Tuning a nanobody against an archaeal KaiC-like protein

This site asks a binder to satisfy several kinds of chemistry at once: a strand offers backbone hydrogen bonds, while hydrophobic and acidic side chains mingle across it and the nearby helices and loops. The target is a KaiC-like domain-containing protein from Archaea. All structures and binding changes here come from computational assessment of predicted interfaces, not from measurement.

Target sequence: MDLSKTLQTNDIIICLLPAIGYNEAVSVLTSNFSGKPVCYVTLNKTSSAVAEMCARHNVDTKNFVFVDGVTPLISEENVHKHHFHVDSITSLVTLSSNIEQSIGGTSDCVVFDSLVNLCGSHSRIEVREFFIHLSGILRKKKYKGIFYITGKREEDQLIGGINNLSLLVDDLSSYTDLIIDVVPEE

Starting nanobody: QVQLVESGGGSVQAGGSLRLSCAASGNTSSFPIMGWFRQGPGKEREGVASINFNDGSTYYTDSVKGRFTISQDNAKNTIYLQMNSLKPEDTAMYFCAGFSPLSWTGTRIRLKFYWGRGTQVTVSS

Predicted complex (target, then binder):
């Protein structure tokens, strides 16, 4: 099977990413979106930190729109016009609404960084229902959705807490077109 | 096992040129995406250039645009970095990196991310 054709024909993709080497792996994967209209949802670092990381790794974010779920928890004084700060990582309805508004004319791809960040304040069932809802919106609009799940590796397994990541991936897999499991070289 | 092997590093005066190459060896299929990273003294590792083997599209960090060219040899799983008009600030250890498929089971693709050991580029004024 041709990997490039497989990536082209899949709309909803989950990437399982290691914690060590994360920035480098993401930059290589995301280089295909450089300069393109992307809605980047960031829950693990501020949108400014994402933009800086992308710049250091040859990803042009000038046409990105950021949905930033971190900055309101740190500072409420720095609002950017292309950066939409969401107050309510604790409200998945509000989060999905903000994402939908951000893709409504400027973006044809959503990058969600990371579904793991929702697990601290939401049950696995709530995250699953959020994923189903958001991916349904993206499919209807003919948009691509790329969802990251990050954690540490033990042997060949991605671990984030006791068994949450393997159960989460299992829950999401039947609603997902492609799972890309990235293992770093030790 | 798969290995990425860089070559072509060395010392050159400012304004000079070098051509780096990175060959994938071992029992592997194609690498869908490969790239070059560099780490200068006291700095974090940064991306330099990448190439998508699928459509041949390329990306460059701003500081090297117009001076560096990444290219590929489709038959050999090899990428190159032609570095022209070199500056002292290009001095760094240059690393090749990429993904290689481990397994492919319909709706699940397992990729391993590989690094080369690096090749030193030194640009003197």

Numbering is sequential along each chain, not an antibody scheme. Each trial makes substitutions in the baseline, the best nanobody so far.

Problem: In CDR2, Asn52 grazes target Asn32, and in CDR3, Lys112 rests against target Glu185. Does N52I with K112T reduce predicted affinity?

Solution: No, it stays about the same. Ile52 makes only glancing contact, while Thr112 hydrogen-bonds to the backbone of target Val183 and Glu185. The new bonds bring no evident net gain, and neither substitution is kept.

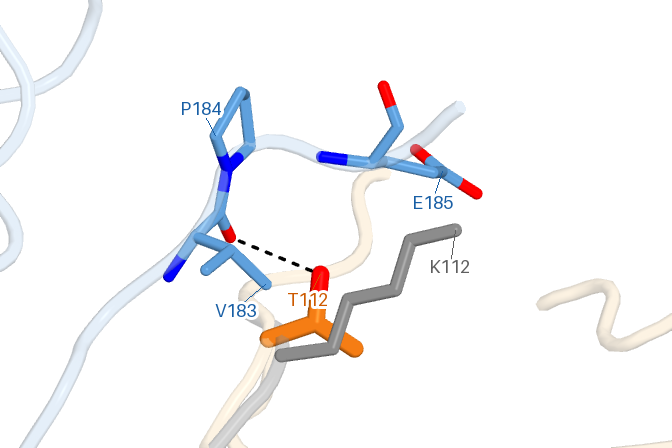
K112T beside target Val183, Pro184 and Glu185, with the old side chain gray, the new one orange and the target blue. Dashes in these pictures mark polar contacts in a single prediction; the text follows the consensus of the predictions, so the two can differ.

Problem: Leu111 in CDR3 lies against target Ile180 and pairs its backbone with target Asp181 and Val183. How does L111K affect recognition?

Solution: Predicted recognition suffers greatly, and no reliable bound arrangement emerges. Burying a charge in this hydrophobic spot is probably costly.

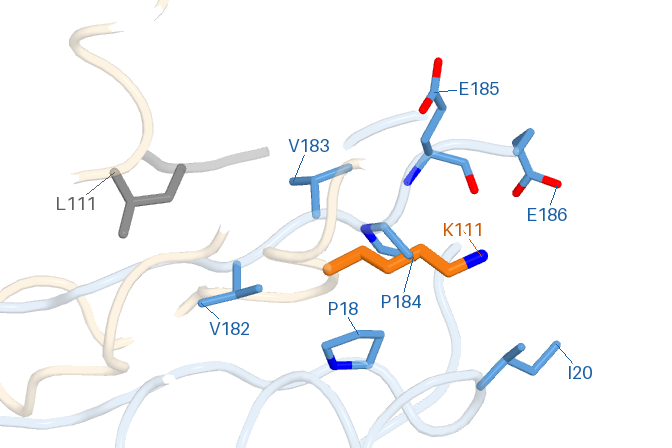
L111K laid onto the baseline pose, near target Pro18, Ile20 and Val182.

Problem: Ile109 in CDR3 touches target Leu178 and pairs with the backbone of target Ile179 and Asp181. Does I109L compromise binding?

Solution: No, it is predicted to match the baseline, which stands. Leucine contacts target Met1 instead but retains the backbone pairing, which may matter more than where the side chain branches.

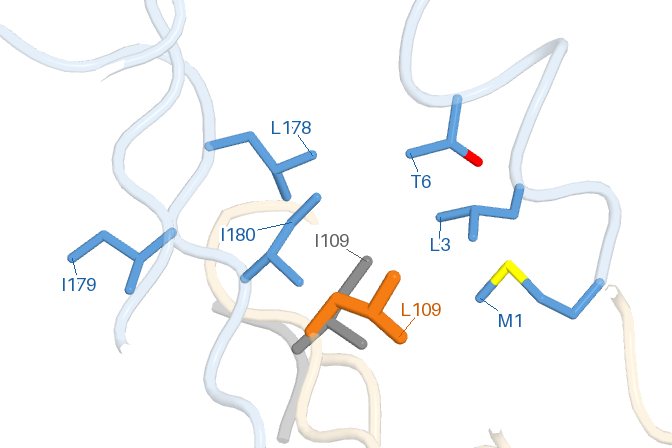
I109L among target Met1, Leu178 and Ile179.

Problem: In CDR3, Phe99 covers target Ala25, Val28 and Val182, and Arg110 forms a salt bridge with target Asp181. Would I regret ordering F99I with R110K?

Solution: Not really; predicted binding is similar, though the pair is not kept. Ile99 has no stable contact, and Lys110 lies against target Asp181 and Val183 without the bridge. The contacts do not explain why these losses are tolerated.

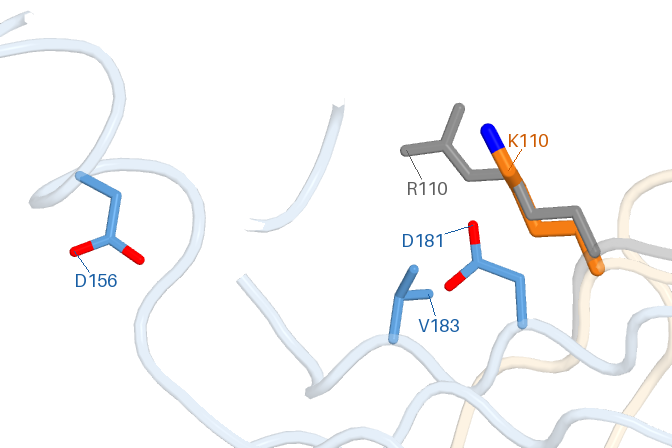
R110K near target Asp156, Asp181 and Val183.

Problem: Tyr114 in CDR3 leans on target Glu185. Does Y114P reduce affinity?

Solution: Yes, predicted affinity falls sharply, leaving the binder's placement uncertain. Proline may distort the backbone between binder Phe113 and Trp115, which both hydrogen-bond to the target.

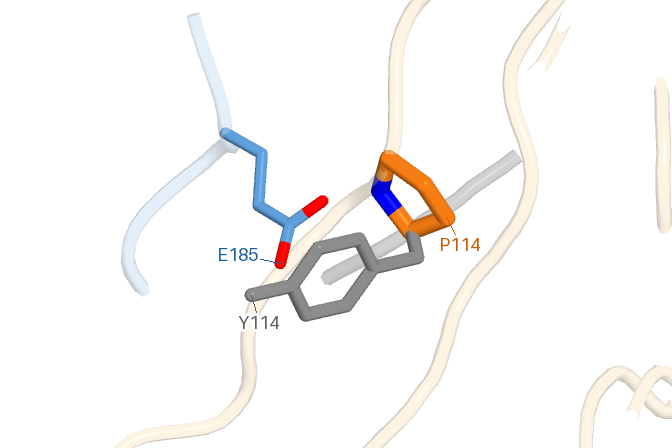
Y114P beside target Glu185.

Problem: Leu111 holds an aliphatic side chain against target Ile180. What does L111Y do to recognition?

Solution: Modelled recognition is far worse, with no dependable complex to inspect. Tyrosine may be too bulky or too polar for this space.

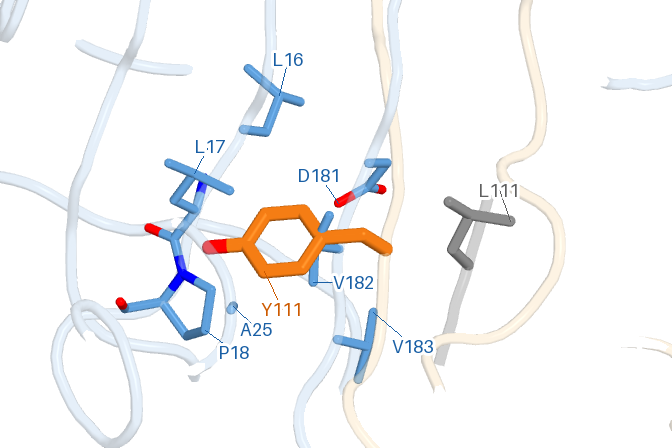
L111Y laid onto the baseline pose, near target Leu16, Pro18 and Val182.

Problem: Arg108 in CDR3 lies over target Ile179 and forms a salt bridge with target Asp181. Does R108Y compromise binding?

Solution: No, predicted binding is comparable, and the baseline stands. Tyrosine contacts both residues and hydrogen-bonds to Asp181, plausibly compensating for the lost bridge.

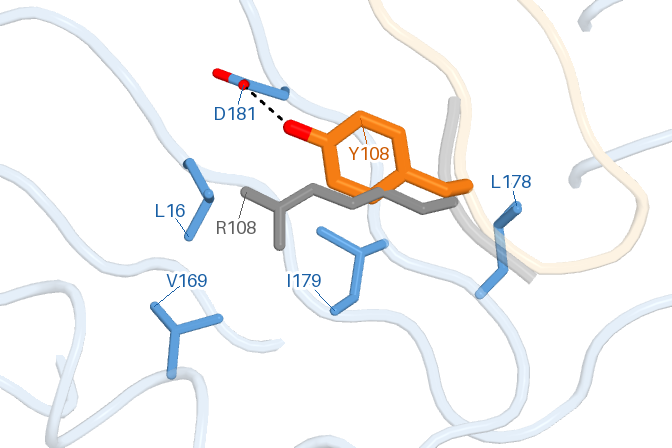
R108Y near target Ile179 and Asp181.

Problem: Ile33 in CDR1 touches target Val28, and Lys112 touches target Glu185. Would I regret ordering I33L with K112L?

Solution: Not really; expected binding hardly moves, and neither is kept. Leu33 still meets Val28 and Leu112 adds target Val183, but binder Phe37 and Phe99 lose some helix contact, perhaps cancelling any benefit.

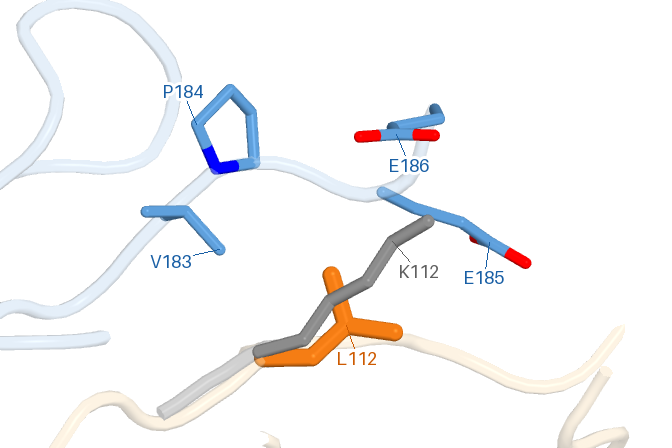
K112L beside target Val183 and Glu185.

Problem: Thr28 in CDR1 has no lasting target contact, while Arg108 meets target Ile179 and bridges to Asp181. Does T28V with R108F reduce affinity?

Solution: No, predicted affinity rises, and both enter the baseline. Phe108 lies across Ile179 and Asp181, Val28 stays out of contact, and binder Asn54 gains a hydrogen bond to the backbone of target Met1. Some packing is lost, including binder Leu111 against target Ile180. The ring may suit the hydrophobic Ile179, but neither substitution can be credited alone.

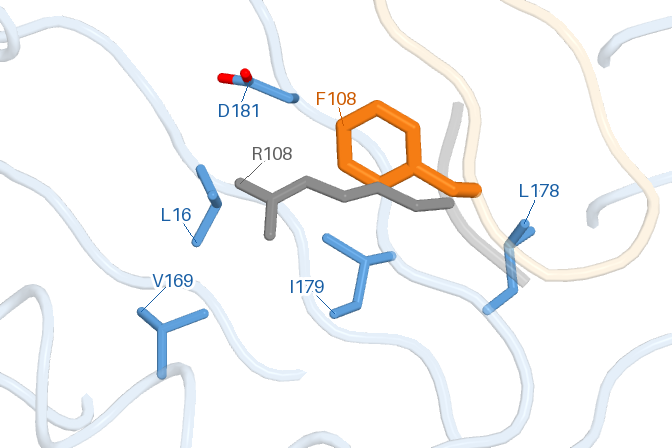
R108F near target Val169, Ile179 and Asp181.

Problem: Arg110 bridges to target Asp181 and touches target Val183, close to the like charge of target Arg153. Leu111 pairs with that strand's backbone. How does R110A with L111F affect recognition?

Solution: Predicted recognition suffers badly, and no convincing complex forms. Losing the bridge, crowding by the ring, or both could be responsible.

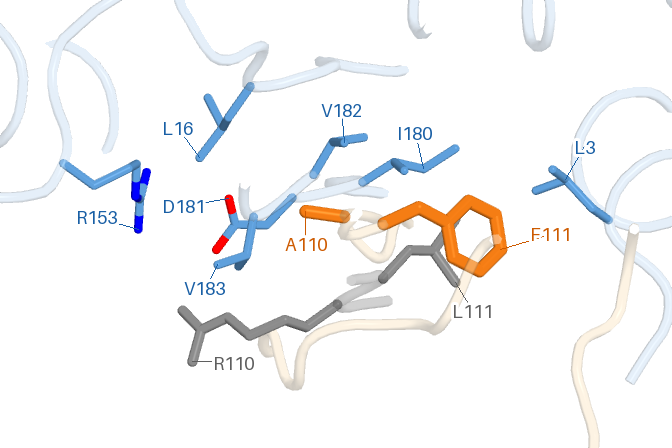
R110A and L111F laid onto the baseline pose, near target Arg153, Ile180 and Asp181.

Problem: Asn54 in CDR2 hydrogen-bonds to the backbone of target Met1 and touches target Asp2. Does N54K compromise binding?

Solution: Yes, predicted binding weakens. Lysine gains a salt bridge with Asp2 but gives up the hydrogen bond, and binder Trp104 loses target Asp2 and Leu3. The charge pair apparently cannot repay the disturbed fit.

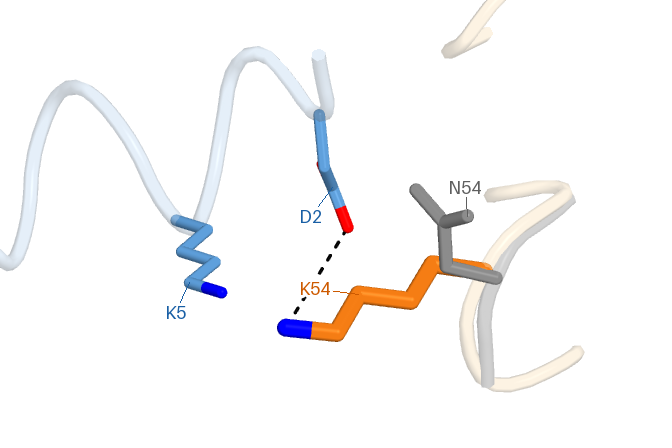
N54K near target Asp2 and Lys5, with the old binder laid onto the new pose.

Problem: Pro32 in CDR1 only brushes target Met1. Would I regret ordering P32L?

Solution: No, predicted binding improves, and P32L joins the baseline. Leucine settles against Met1, and binder Leu111 regains target Ile180. The longer nonpolar side chain probably reaches the methionine more easily.

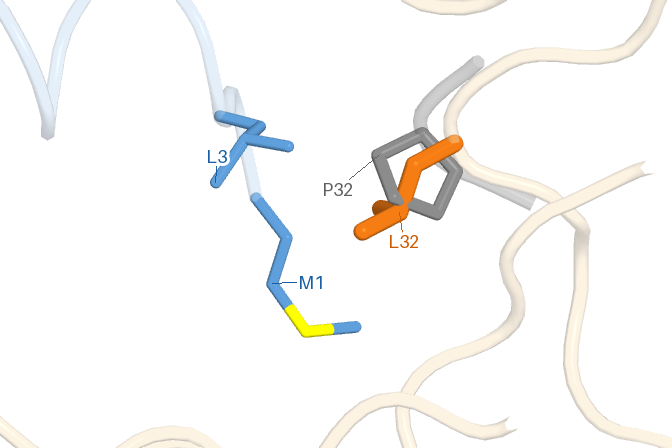
P32L beside target Met1 and Leu3.

Problem: Thr107 in CDR3 pairs its backbone with target Ile179. Does T107E reduce affinity?

Solution: No, computed affinity is about level, and threonine stays. The pairing survives, as expected for a main-chain bond. Elsewhere, binder Leu32 loses target Met1 without evident cost.

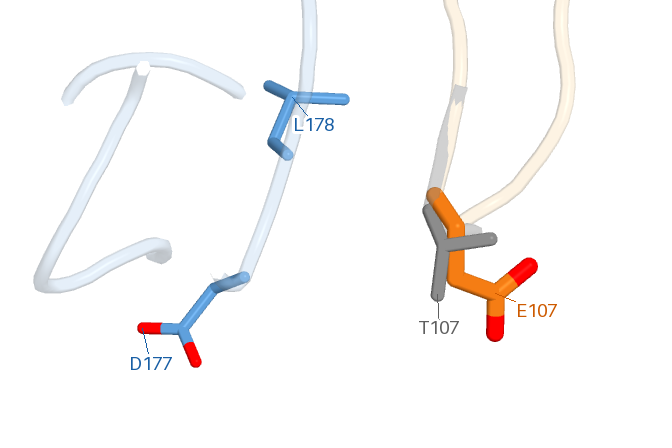
T107E near target Asp177 and Leu178.

Problem: Arg110 lies against target Asp181 and Val183, forming a salt bridge with the former. What does R110A alone do to recognition?

Solution: Predicted recognition deteriorates severely, with no trustworthy placement, so this substitution is damaging even without L111F. Since lysine is tolerated alongside F99I, a long, positive side chain may matter more than the exact bridge.

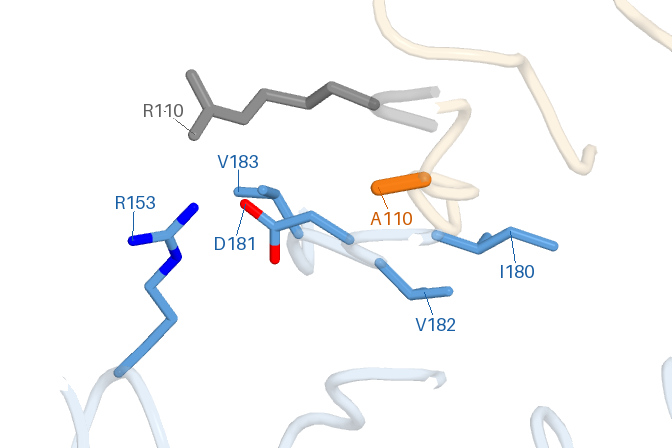
R110A laid onto the baseline pose, near target Arg153, Asp181 and Val183.

Problem: Leu111 contacts target Ile180 between its backbone bonds to Asp181 and Val183. Does L111T compromise binding?

Solution: Yes, modelled binding is weaker. Threonine keeps those bonds and adds another to the backbone of Asp181, but loses Ile180. Polar bonding seems a poor replacement for leucine's hydrophobic bulk.

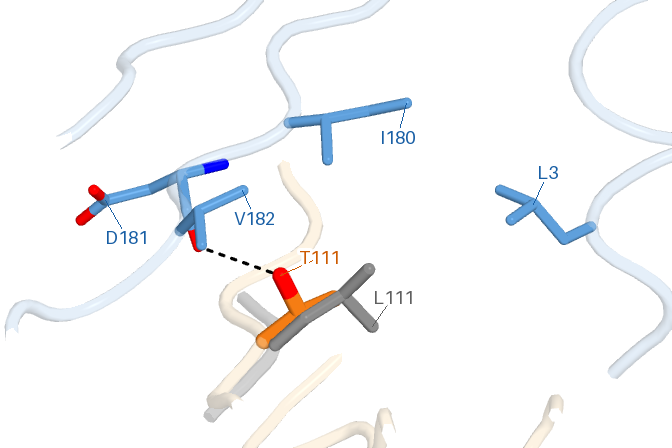
L111T near target Ile180, Asp181 and Val182.

Problem: Asn52 grazes target Ser4, and Pro101 in CDR3 rests on target Met1. Would I regret ordering N52I with P101I?

Solution: Probably; predicted binding gets worse. Ile52 has no stable contact, and although Ile101 still meets Met1, binder Leu32 loses its packing and Asn54 its hydrogen bond there. Replacing proline may reshape this patch, though the two effects are not separated.

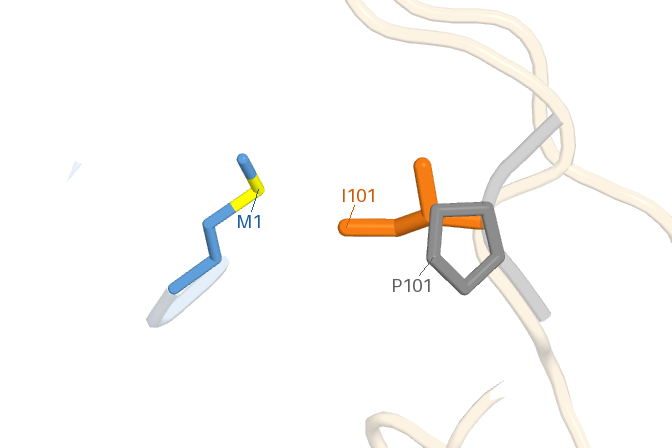
P101I beside target Met1.

Problem: Phe99 covers target Ala25, Val28 and Val182, while Leu111 meets target Ile180. Does F99L with L111Q reduce affinity?

Solution: Yes, predicted affinity drops steeply, and the bound arrangement is unresolved. A misplaced polar glutamine would fit the other results at position 111, but F99L may contribute.

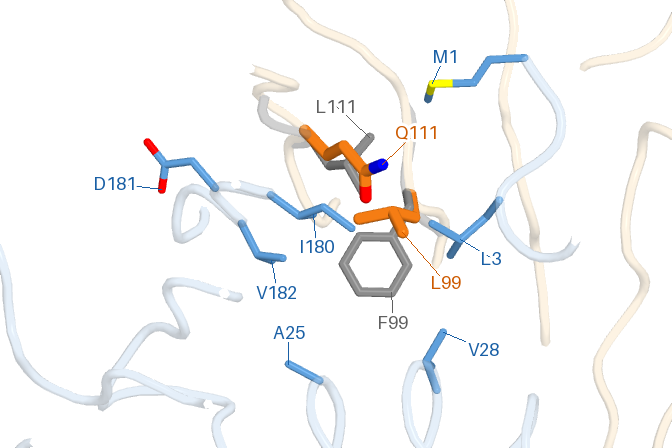
F99L and L111Q near target Ala25, Val28, Ile180 and Val182.

Problem: Thr58 in CDR2 makes no persistent target contact, and Lys112 rests against target Glu185. How does T58L with K112T affect recognition?

Solution: Predicted recognition improves, and both are kept. Leu58 stays out of contact, while Thr112 hydrogen-bonds to the backbone of target Val183 and Pro184. Binder Phe113 trades its backbone bonds for packing against target Ala25 and Val28, and binder Tyr59 reaches target Asn58. This resettling may explain the gain, but K112T with N52I is neutral on the starting design, so credit stays with the pair.

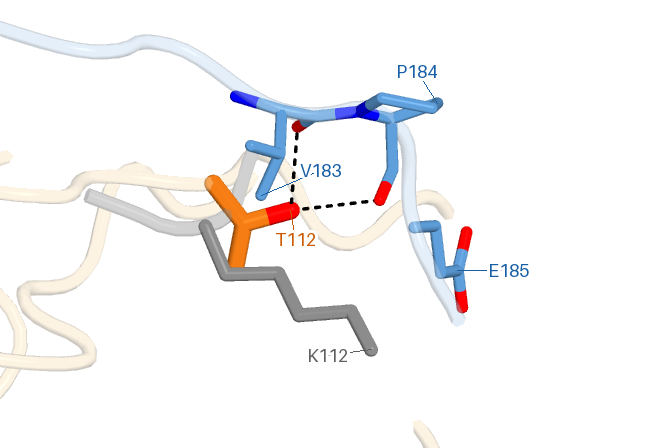
K112T beside target Val183, Pro184 and Glu185.

The best design carries T28V, P32L, T58L, R108F and K112T. It is predicted to bind far better than the start, with a confidently modelled interface.

Final nanobody: QVQLVESGGGSVQAGGSLRLSCAASGNVSSFLIMGWFRQGPGKEREGVASINFNDGSLYYTDSVKGRFTISQDNAKNTIYLQMNSLKPEDTAMYFCAGFSPLSWTGTFIRLTFYWGRGTQVTVSS

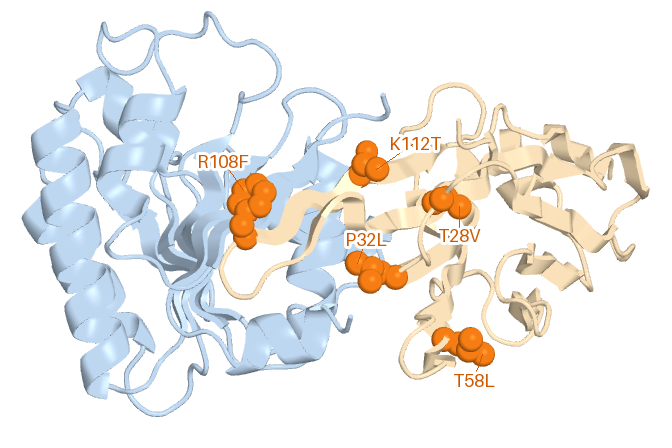
The final complex, with the target pale blue, the binder pale orange and the changed side chains as orange spheres.

The predictions favor a CDR3 whose positions 107, 109 and 111 pair with the backbone of target Ile179, Asp181 and Val183. On the binder, they favor leucine at 111 and a long, positive side chain at 110, while 108 accepts an aromatic ring, 109 either isoleucine or leucine, and 107 threonine or glutamate. Around this strand, binder Phe99 and Phe113 cover target Val28, and binder Asn54, Pro101 and Trp104 hold the target's N-terminus. Leucine is favored at 32, although its Met1 contact does not persist, and Val28 with Phe108 and Leu58 with Thr112 are favored as pairs.

The predictions argue against charged, polar or aromatic replacements at 111, alanine at 110, proline at 114, lysine at 54, and N52I combined with P101I. An extra hydrogen bond or salt bridge promises little here if it costs existing packing.